The binder in this exercise covers a largely hydrophobic surface, formed by helices, strands and their connecting loops, on a nuclear transport factor 2 family protein from Mycobacterium sp. URHB0044. All structures and binding effects described here are computed; none has been measured.

Target sequence: MTAGQNTVDAAAWVREHYATGTDALSVEGFVRDLADDVRMVSPAGELSGLAAVRASARALFSVLSALRHEIHTVATPSPSTIVVDATVTYWFLSGHQTSLPAVTTFQMRDGQVAIIHLDMDMTALRPAT

Starting binder, 66 residues: MSRVEELLRELVEEFKDQLGPNVEFIVEFLEIAMEVGPDESEEEAAERFVERARRDPGYLLGKLLF

Computed backbone of the complex, before any changes:
Amino acid sequence: MTAGQNTVDAAAWVREHYATGTDALSVEGFVRDLADDVRMVSPAGELSGLAAVRASARALFSVLSALRHEIHTVATPSPSTIVVDATVTYWFLSGHQTSLPAVTTFQMRDGQVAIIHLDMDMTALRPAT
Amino acid sequence: MSRVEELLRELVEEFKDQLGPNVEFIVEFLEIAMEVGPDESEEEAAERFVERARRDPGYLLGKLLF
Repeated sequence: MTAGQNTVDAAAWVREHYATGTDALSVEGFVRDLADDVRMVSPAGELSGLAAVRASARALFSVLSALRHEIHTVATPSPSTIVVDATVTYWFLSGHQTSLPAVTTFQMRDGQVAIIHLDMDMTALRPAT
Repeated sequence: MSRVEELLRELVEEFKDQLGPNVEFIVEFLEIAMEVGPDESEEEAAERFVERARRDPGYLLGKLLF
């Protein structure tokens, strides 16, 4: 059991993680608390290892002018699990904007993120093609 | 340029109106993230990936957005 993790501490960690990482478009900020063997899992597949996740962040942030999480809830169903319900807005350098509901689950291990599980439903939105 | 890179670049260019003109990091990421099955070549995996992404536009965005 991971000591000290509660909903208040988890919400504070989530806000800091987004503020210094994704919402700052900072690759270093995003990967700071990730384990070397982190897995990032989504309906589109899985990325294994810090190098692959770093490449993912570099790719996404390179086409954005801004990214913002609007957090609706943060839950801690166990001491090692943080579940975030948010709306994520992406502002592309092209001028396009997309907002998506997202549920993100962080599985913690020894103070680092071991798994990021992403539930984002793209079927309700049509990308510009 | 490799055939894999050509296939991925062509796919990503289809999204450039949304993503913008500089998509080099996207292509590089997809080369890293693309899974190659035990019974297929890298070219076959890229063809499978591209076909899936063209059939299901949410698939490519789902790989990119987090």

Each candidate carries replacements in the binder and is compared with the parent, the best design so far.

In which direction do F15T, I32S and E35K push predicted binding? The binder's Phe15 rests on the target's Pro127 and Ile32 on its Ala52, while Glu35 grazes its Glu46. The push is downward. Thr15 and Ser32 make no lasting contact, and Lys35 still only brushes Glu46. Losing hydrophobic packing is a plausible cause, though no replacement can be singled out.

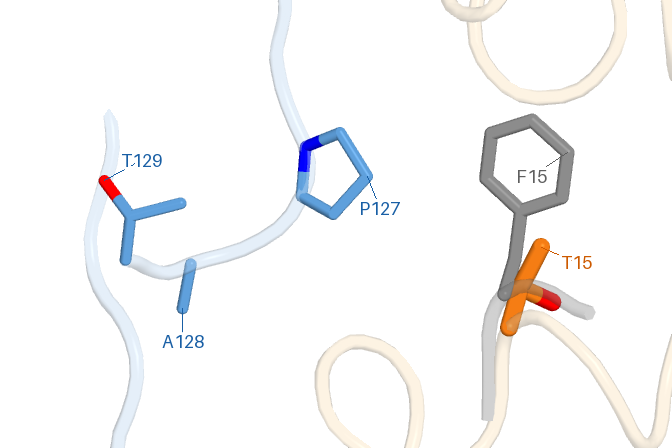
F15T beside the target's Pro127, Ala128 and Thr129, with the old side chain gray, the new one orange and target residues blue. In every panel, a dashed line is a polar contact in that particular model; some don't hold up in repeat predictions, and the text doesn't count them.

Does F66W improve predicted binding? The binder's terminal Phe66 sits in a pocket of target residues Thr22, Phe30, Met40, Ala57, Leu60, Phe61 and Leu118, its backbone hydrogen-bonded to Tyr90. Yes, and this candidate becomes the parent. Trp66 keeps those contacts and adds a hydrogen bond to the target's Ser56, so the indole may offer both aromatic packing and a useful donor. Elsewhere, binder Asn22 engages target Ser62, while the binder's first helix loses contacts.

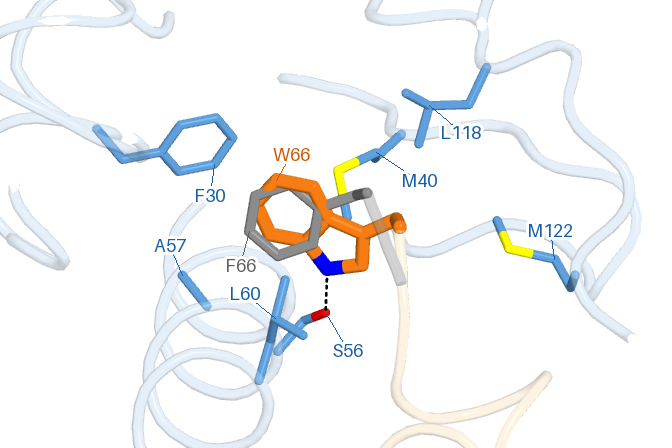
F66W among the target's Phe30, Met40, Ser56, Ala57, Leu60 and Leu118.

Following F29Y, S41T and W66F, how does the binder compare with the parent? Its Phe29 lies against the target's Leu47, Ala55, Ser56 and Ala59, Ser41 has no steady partner, and Trp66 fills the pocket. It is predicted to bind better, and all three replacements carry forward. Tyr29 keeps the same neighbors, Thr41 stays off the target, and Phe66 gives up the Ser56 hydrogen bond. Since this undoes a helpful replacement, the gain probably comes from Tyr29, Thr41 or both, though their contacts do not show how.

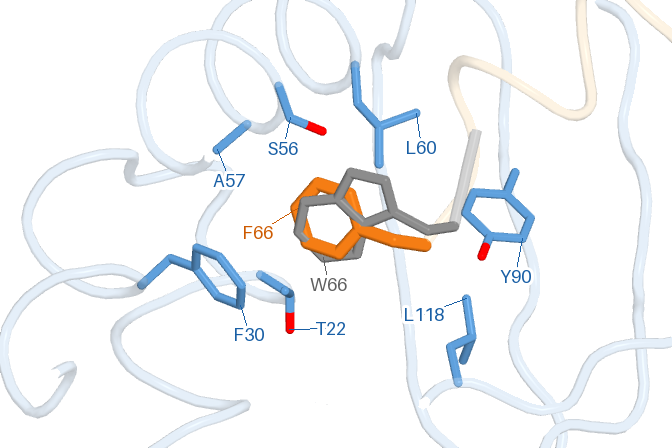
W66F with the target's Thr22, Phe30, Ser56, Leu60, Tyr90 and Leu118.

Which way do Y29K, E35R and L65H move predicted binding? The binder's Tyr29 covers the target patch around Ala55, Glu35 skims target residues Ala44 to Glu46, and Leu65 touches the target's Tyr90, Phe92 and Leu125. It falls steeply. Lys29 hydrogen-bonds to Ser56 but leaves Leu47 and Ala55, and Arg35 hardly reaches the target. His65 hydrogen-bonds to Tyr90, while binder Phe66 loses its own bond there. The new polar contacts seem a poor exchange on so greasy a surface.

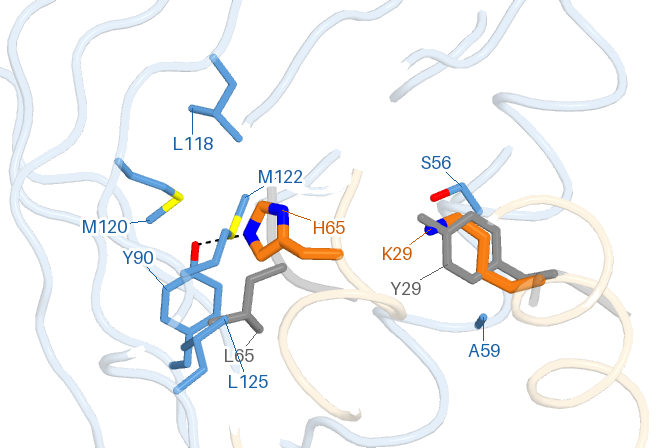
L65H and Y29K with the target's Ser56, Ala59, Tyr90, Met120 and Met122.

Is the candidate with E28Y, L61Y and K63Q an improvement? The binder's Glu28 brushes the target's Arg58, Leu61 leans on its Phe92 and Leu125, and Lys63 packs against its Ala44 and hydrogen-bonds to that backbone. No, it is a large predicted regression. The model cannot place this binder reliably, leaving no contacts to explain the loss.

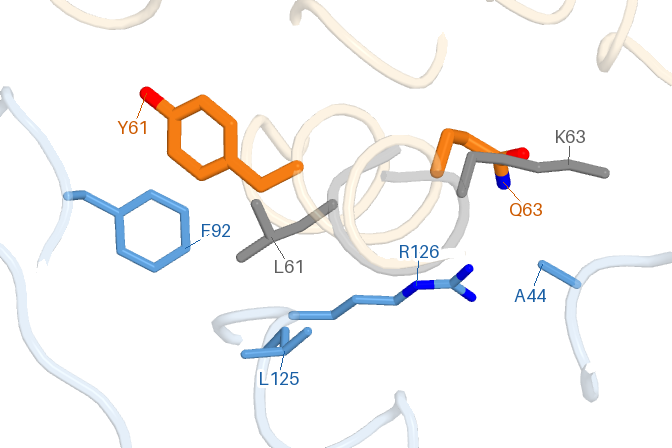
L61Y and K63Q with the target's Ala44, Phe92, Leu125 and Arg126.

After F66Q, how does the binder compare with the parent? Its Phe66 nestles among the target's Phe30, Met40, Ala57, Leu60 and Phe61. It is predicted to bind worse. Gln66 abandons these residues, hydrogen-bonding to the target's Ser42 and touching Ala44 instead. A polar amide probably cannot make up for a vacated hydrophobic pocket.

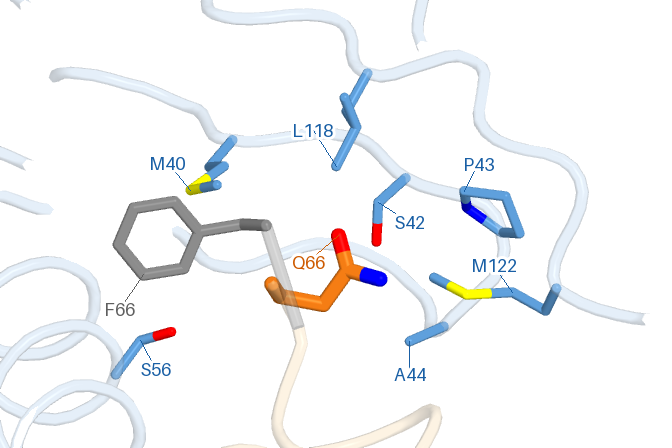
F66Q with the target's Met40, Ser42, Ala44 and Leu118.

In which direction do E28I and Y29H push predicted binding? The binder's Glu28 is just within reach of the target's Arg58, and Tyr29 spans its Leu47, Ala55, Ser56 and Ala59. The push is sharply downward, and no trustworthy pose emerges. Smaller, more polar histidine may cover that patch poorly, but removing the acid near Arg58 could matter too.

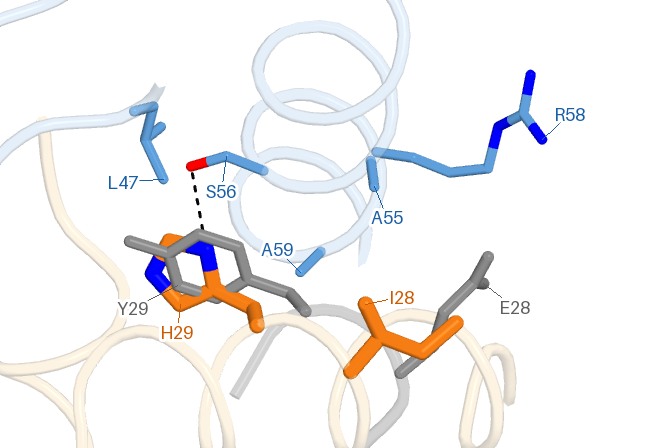
Y29H and E28I with the target's Leu47, Ala55, Ser56, Arg58 and Ala59.

Do K63M and F66Y improve predicted binding? The binder's Lys63 hydrogen-bonds to the backbone of the target's Ala44, and Phe66 occupies the pocket. No, they set it far back. Met63 still touches Ala44 but cannot donate that bond. Tyr66 stays in the pocket and hydrogen-bonds to the backbone of target Ala57, yet loses contact with target Phe61. The missing lysine bond or the cost of burying a hydroxyl could be responsible.

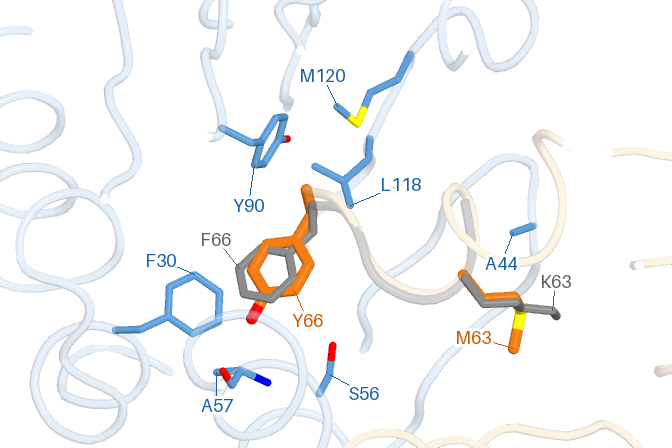
F66Y and K63M with the target's Phe30, Ala44, Ala57, Tyr90 and Leu118.

Following F25M, I26N and L64H, how does the binder compare? Its Phe25 lies on the target's Arg58 and Ile26 on its Val63, while Leu64 lightly meets its Ala59 and Leu60. It is predicted to bind far worse, and in a different pose. Met25 grazes the target's Ala44, Asn26 pairs backbones with it, and His64 bonds through its backbone to Ser42 and lies along Ala44 to Leu47. The original hydrophobic side chains may have held the binder in position.

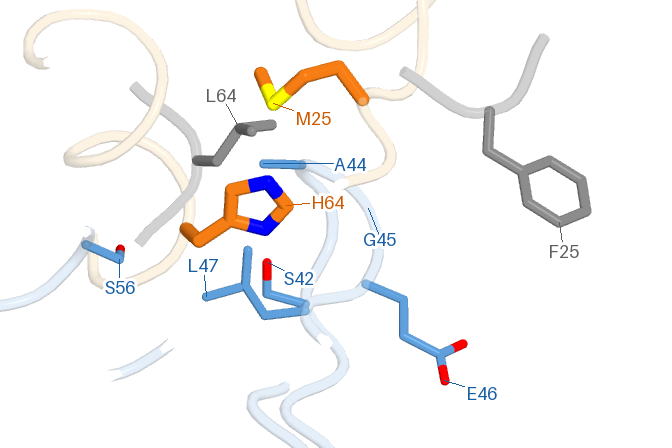
L64H and F25M, with the old binder overlaid on the new pose, beside the target's Ser42 and Ala44 to Leu47.

Which way does E35S move predicted binding? The binder's Glu35, in a loop, only skims the target's Ala44, Gly45 and Glu46. It stays about level, and the parent is retained. Ser35 has no lasting contact, which suggests that the glutamate contributes little.

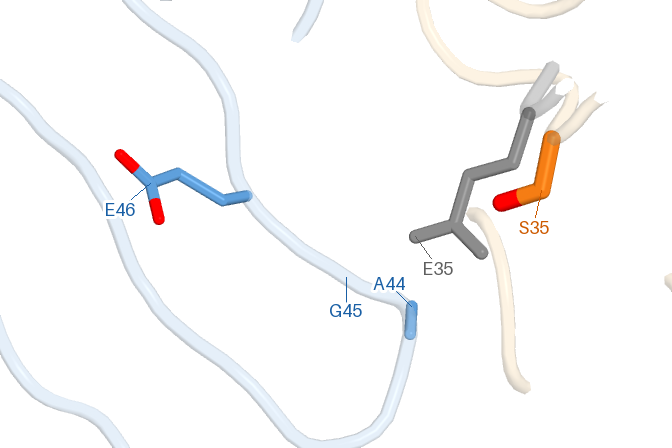
E35S near the target's Ala44, Gly45 and Glu46.

Does F66I represent an improvement? The ring of the binder's Phe66 meets the target's Phe30, Met40, Ala57, Leu60 and Phe61. No, predicted binding is much worse. Ile66 touches the same residues and keeps the backbone bond to Tyr90, although binder Leu61 and Leu65 lose the target's Phe92. The contacts hardly account for so large a drop. Perhaps a short, branched side chain fills the pocket less well than a flat ring.

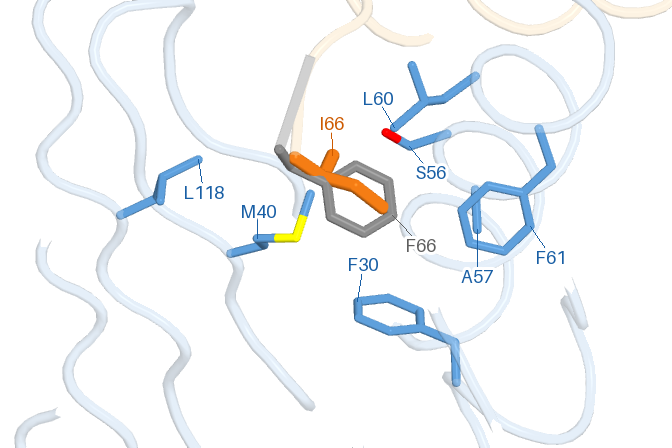
F66I among the target's Phe30, Met40, Ala57, Leu60 and Phe61.

With E28Y, K63Y and L65Y, how does the binder compare with the parent? Its Glu28 borders the target's Arg58, Lys63 holds the Ala44 backbone, and Leu65 sits against Tyr90, Phe92 and Leu125. It is predicted to bind far worse, with no dependable pose. The bulky rings may crowd the interface, but their effects cannot be separated.

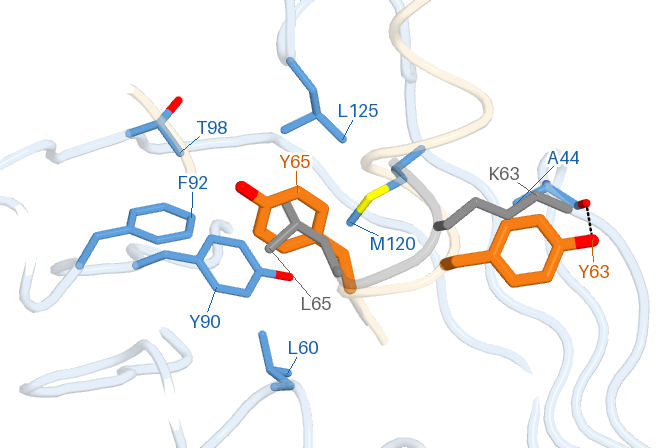
L65Y and K63Y with the target's Ala44, Tyr90, Phe92 and Leu125.

In which direction do L19V, I32F and L61W push predicted binding? The binder's Leu19 touches the target's Val63, Ile32 its Ala52, and Leu61 its Phe92 and Leu125. The push is strongly downward. Val19 keeps Val63, though binder Ile26 loses it, and Phe32 spreads over the target's Ala51, Ala52 and Ala55. Trp61 trades its partners for the target's Pro127, possibly because it is too large for the leucine's place.

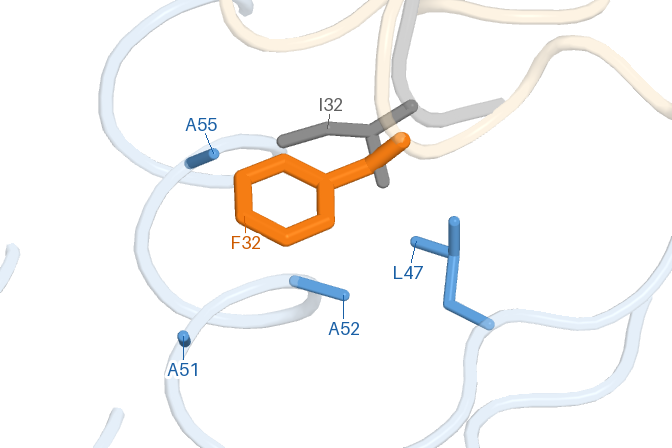
I32F with the target's Leu47, Ala51, Ala52 and Ala55.

Does I32F alone improve predicted binding? The binder's Ile32 rests on the target's Ala52. No, it is about as good as the parent, which stays. Phe32 again reaches Ala51 and Ala55 as well, so wider contact need not bring a gain. The previous loss therefore probably involves L19V, L61W or both.

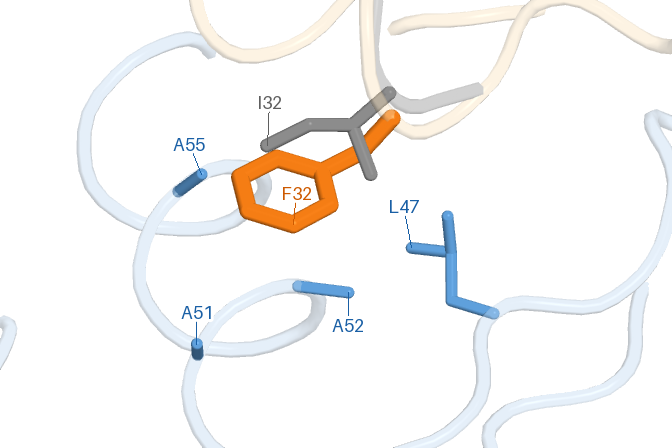
I32F on its own, beside the target's Ala51, Ala52 and Ala55.

Following N22S, E28G and E35K, how does the binder compare? Its Asn22 packs against the target's Ser62 and hydrogen-bonds to that backbone, while Glu28 and Glu35 lightly touch the target around Arg58 and Glu46. It is predicted to bind much worse. Ser22 hardly reaches Ser62 and Gly28 has no steady contact, although Lys35 bonds to the Glu46 backbone. The lost asparagine bond may matter, and glycine may loosen the binder's second helix.

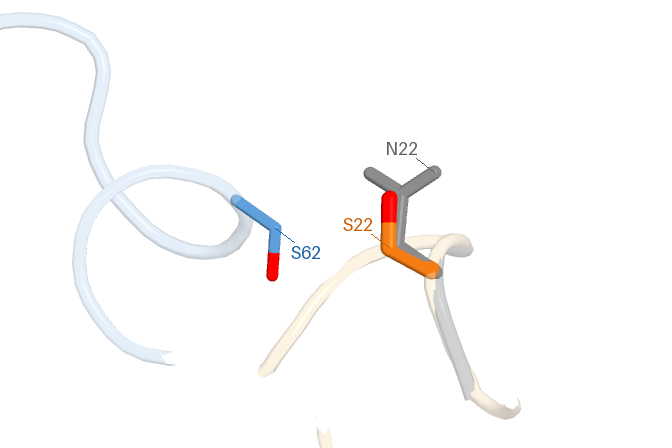
N22S beside the target's Ser62.

Which way do L61I and L65V move predicted binding? The binder's Leu61 and Leu65 both touch the target's Phe92 and Leu125, and Leu65 also meets its Tyr90. It rises, and both replacements are kept. Ile61 retains its partners, while Val65 keeps Tyr90 and now meets the target's Leu100, Met120 and Met122. Compact, branched side chains may settle more closely here, though neither was tried alone.

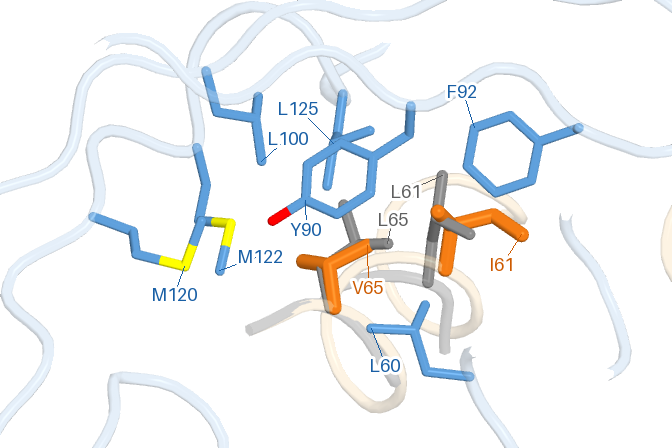
L65V and L61I with the target's Tyr90, Phe92, Leu100, Met120, Met122 and Leu125.

That candidate is the best overall. It differs from the start by F29Y, S41T, L61I and L65V, is predicted to bind far better, and has a confidently modelled interface.

Final binder: MSRVEELLRELVEEFKDQLGPNVEFIVEYLEIAMEVGPDETEEEAAERFVERARRDPGYLIGKLVF

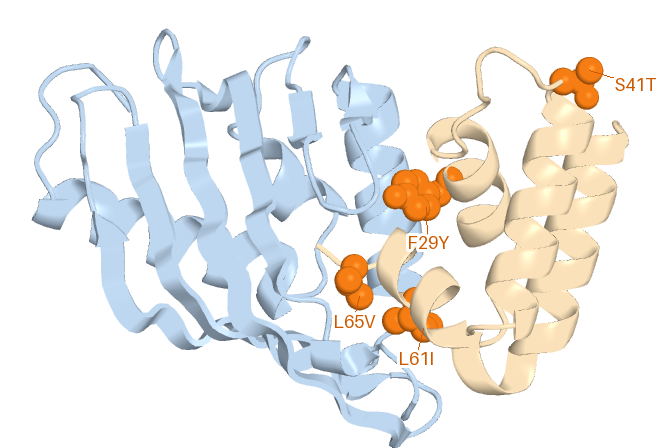
The whole final complex, with the target pale blue, the binder pale orange and side chains that differ from the start as orange spheres.

The predictions favor an aromatic ring at binder position 66, in the pocket lined by the target's Phe30, Met40, Leu60 and Phe61. Phenylalanine serves in the best design, and tryptophan beats it in their one direct comparison; glutamine and isoleucine are to be avoided. Nearby, they favor compact hydrophobic side chains at 61 and 65, against the target's Phe92, Leu125, Tyr90 and Met120. Along the target's helical surface, they favor an aromatic at 29 and hydrophobic support at 19, 25, 26 and 32.

Binder Lys63 at the target's Ala44, Asn22 at its Ser62, and Glu28, which finally forms a salt bridge with its Arg58, appear worth keeping. Position 35 tolerates serine, and 32 tolerates phenylalanine. Candidates with large rings at 61 or 65, or lysine or histidine at 29, all fare poorly in prediction, although these cautions, like the case for Lys63, Asn22 and Glu28, rest on replacements made in groups.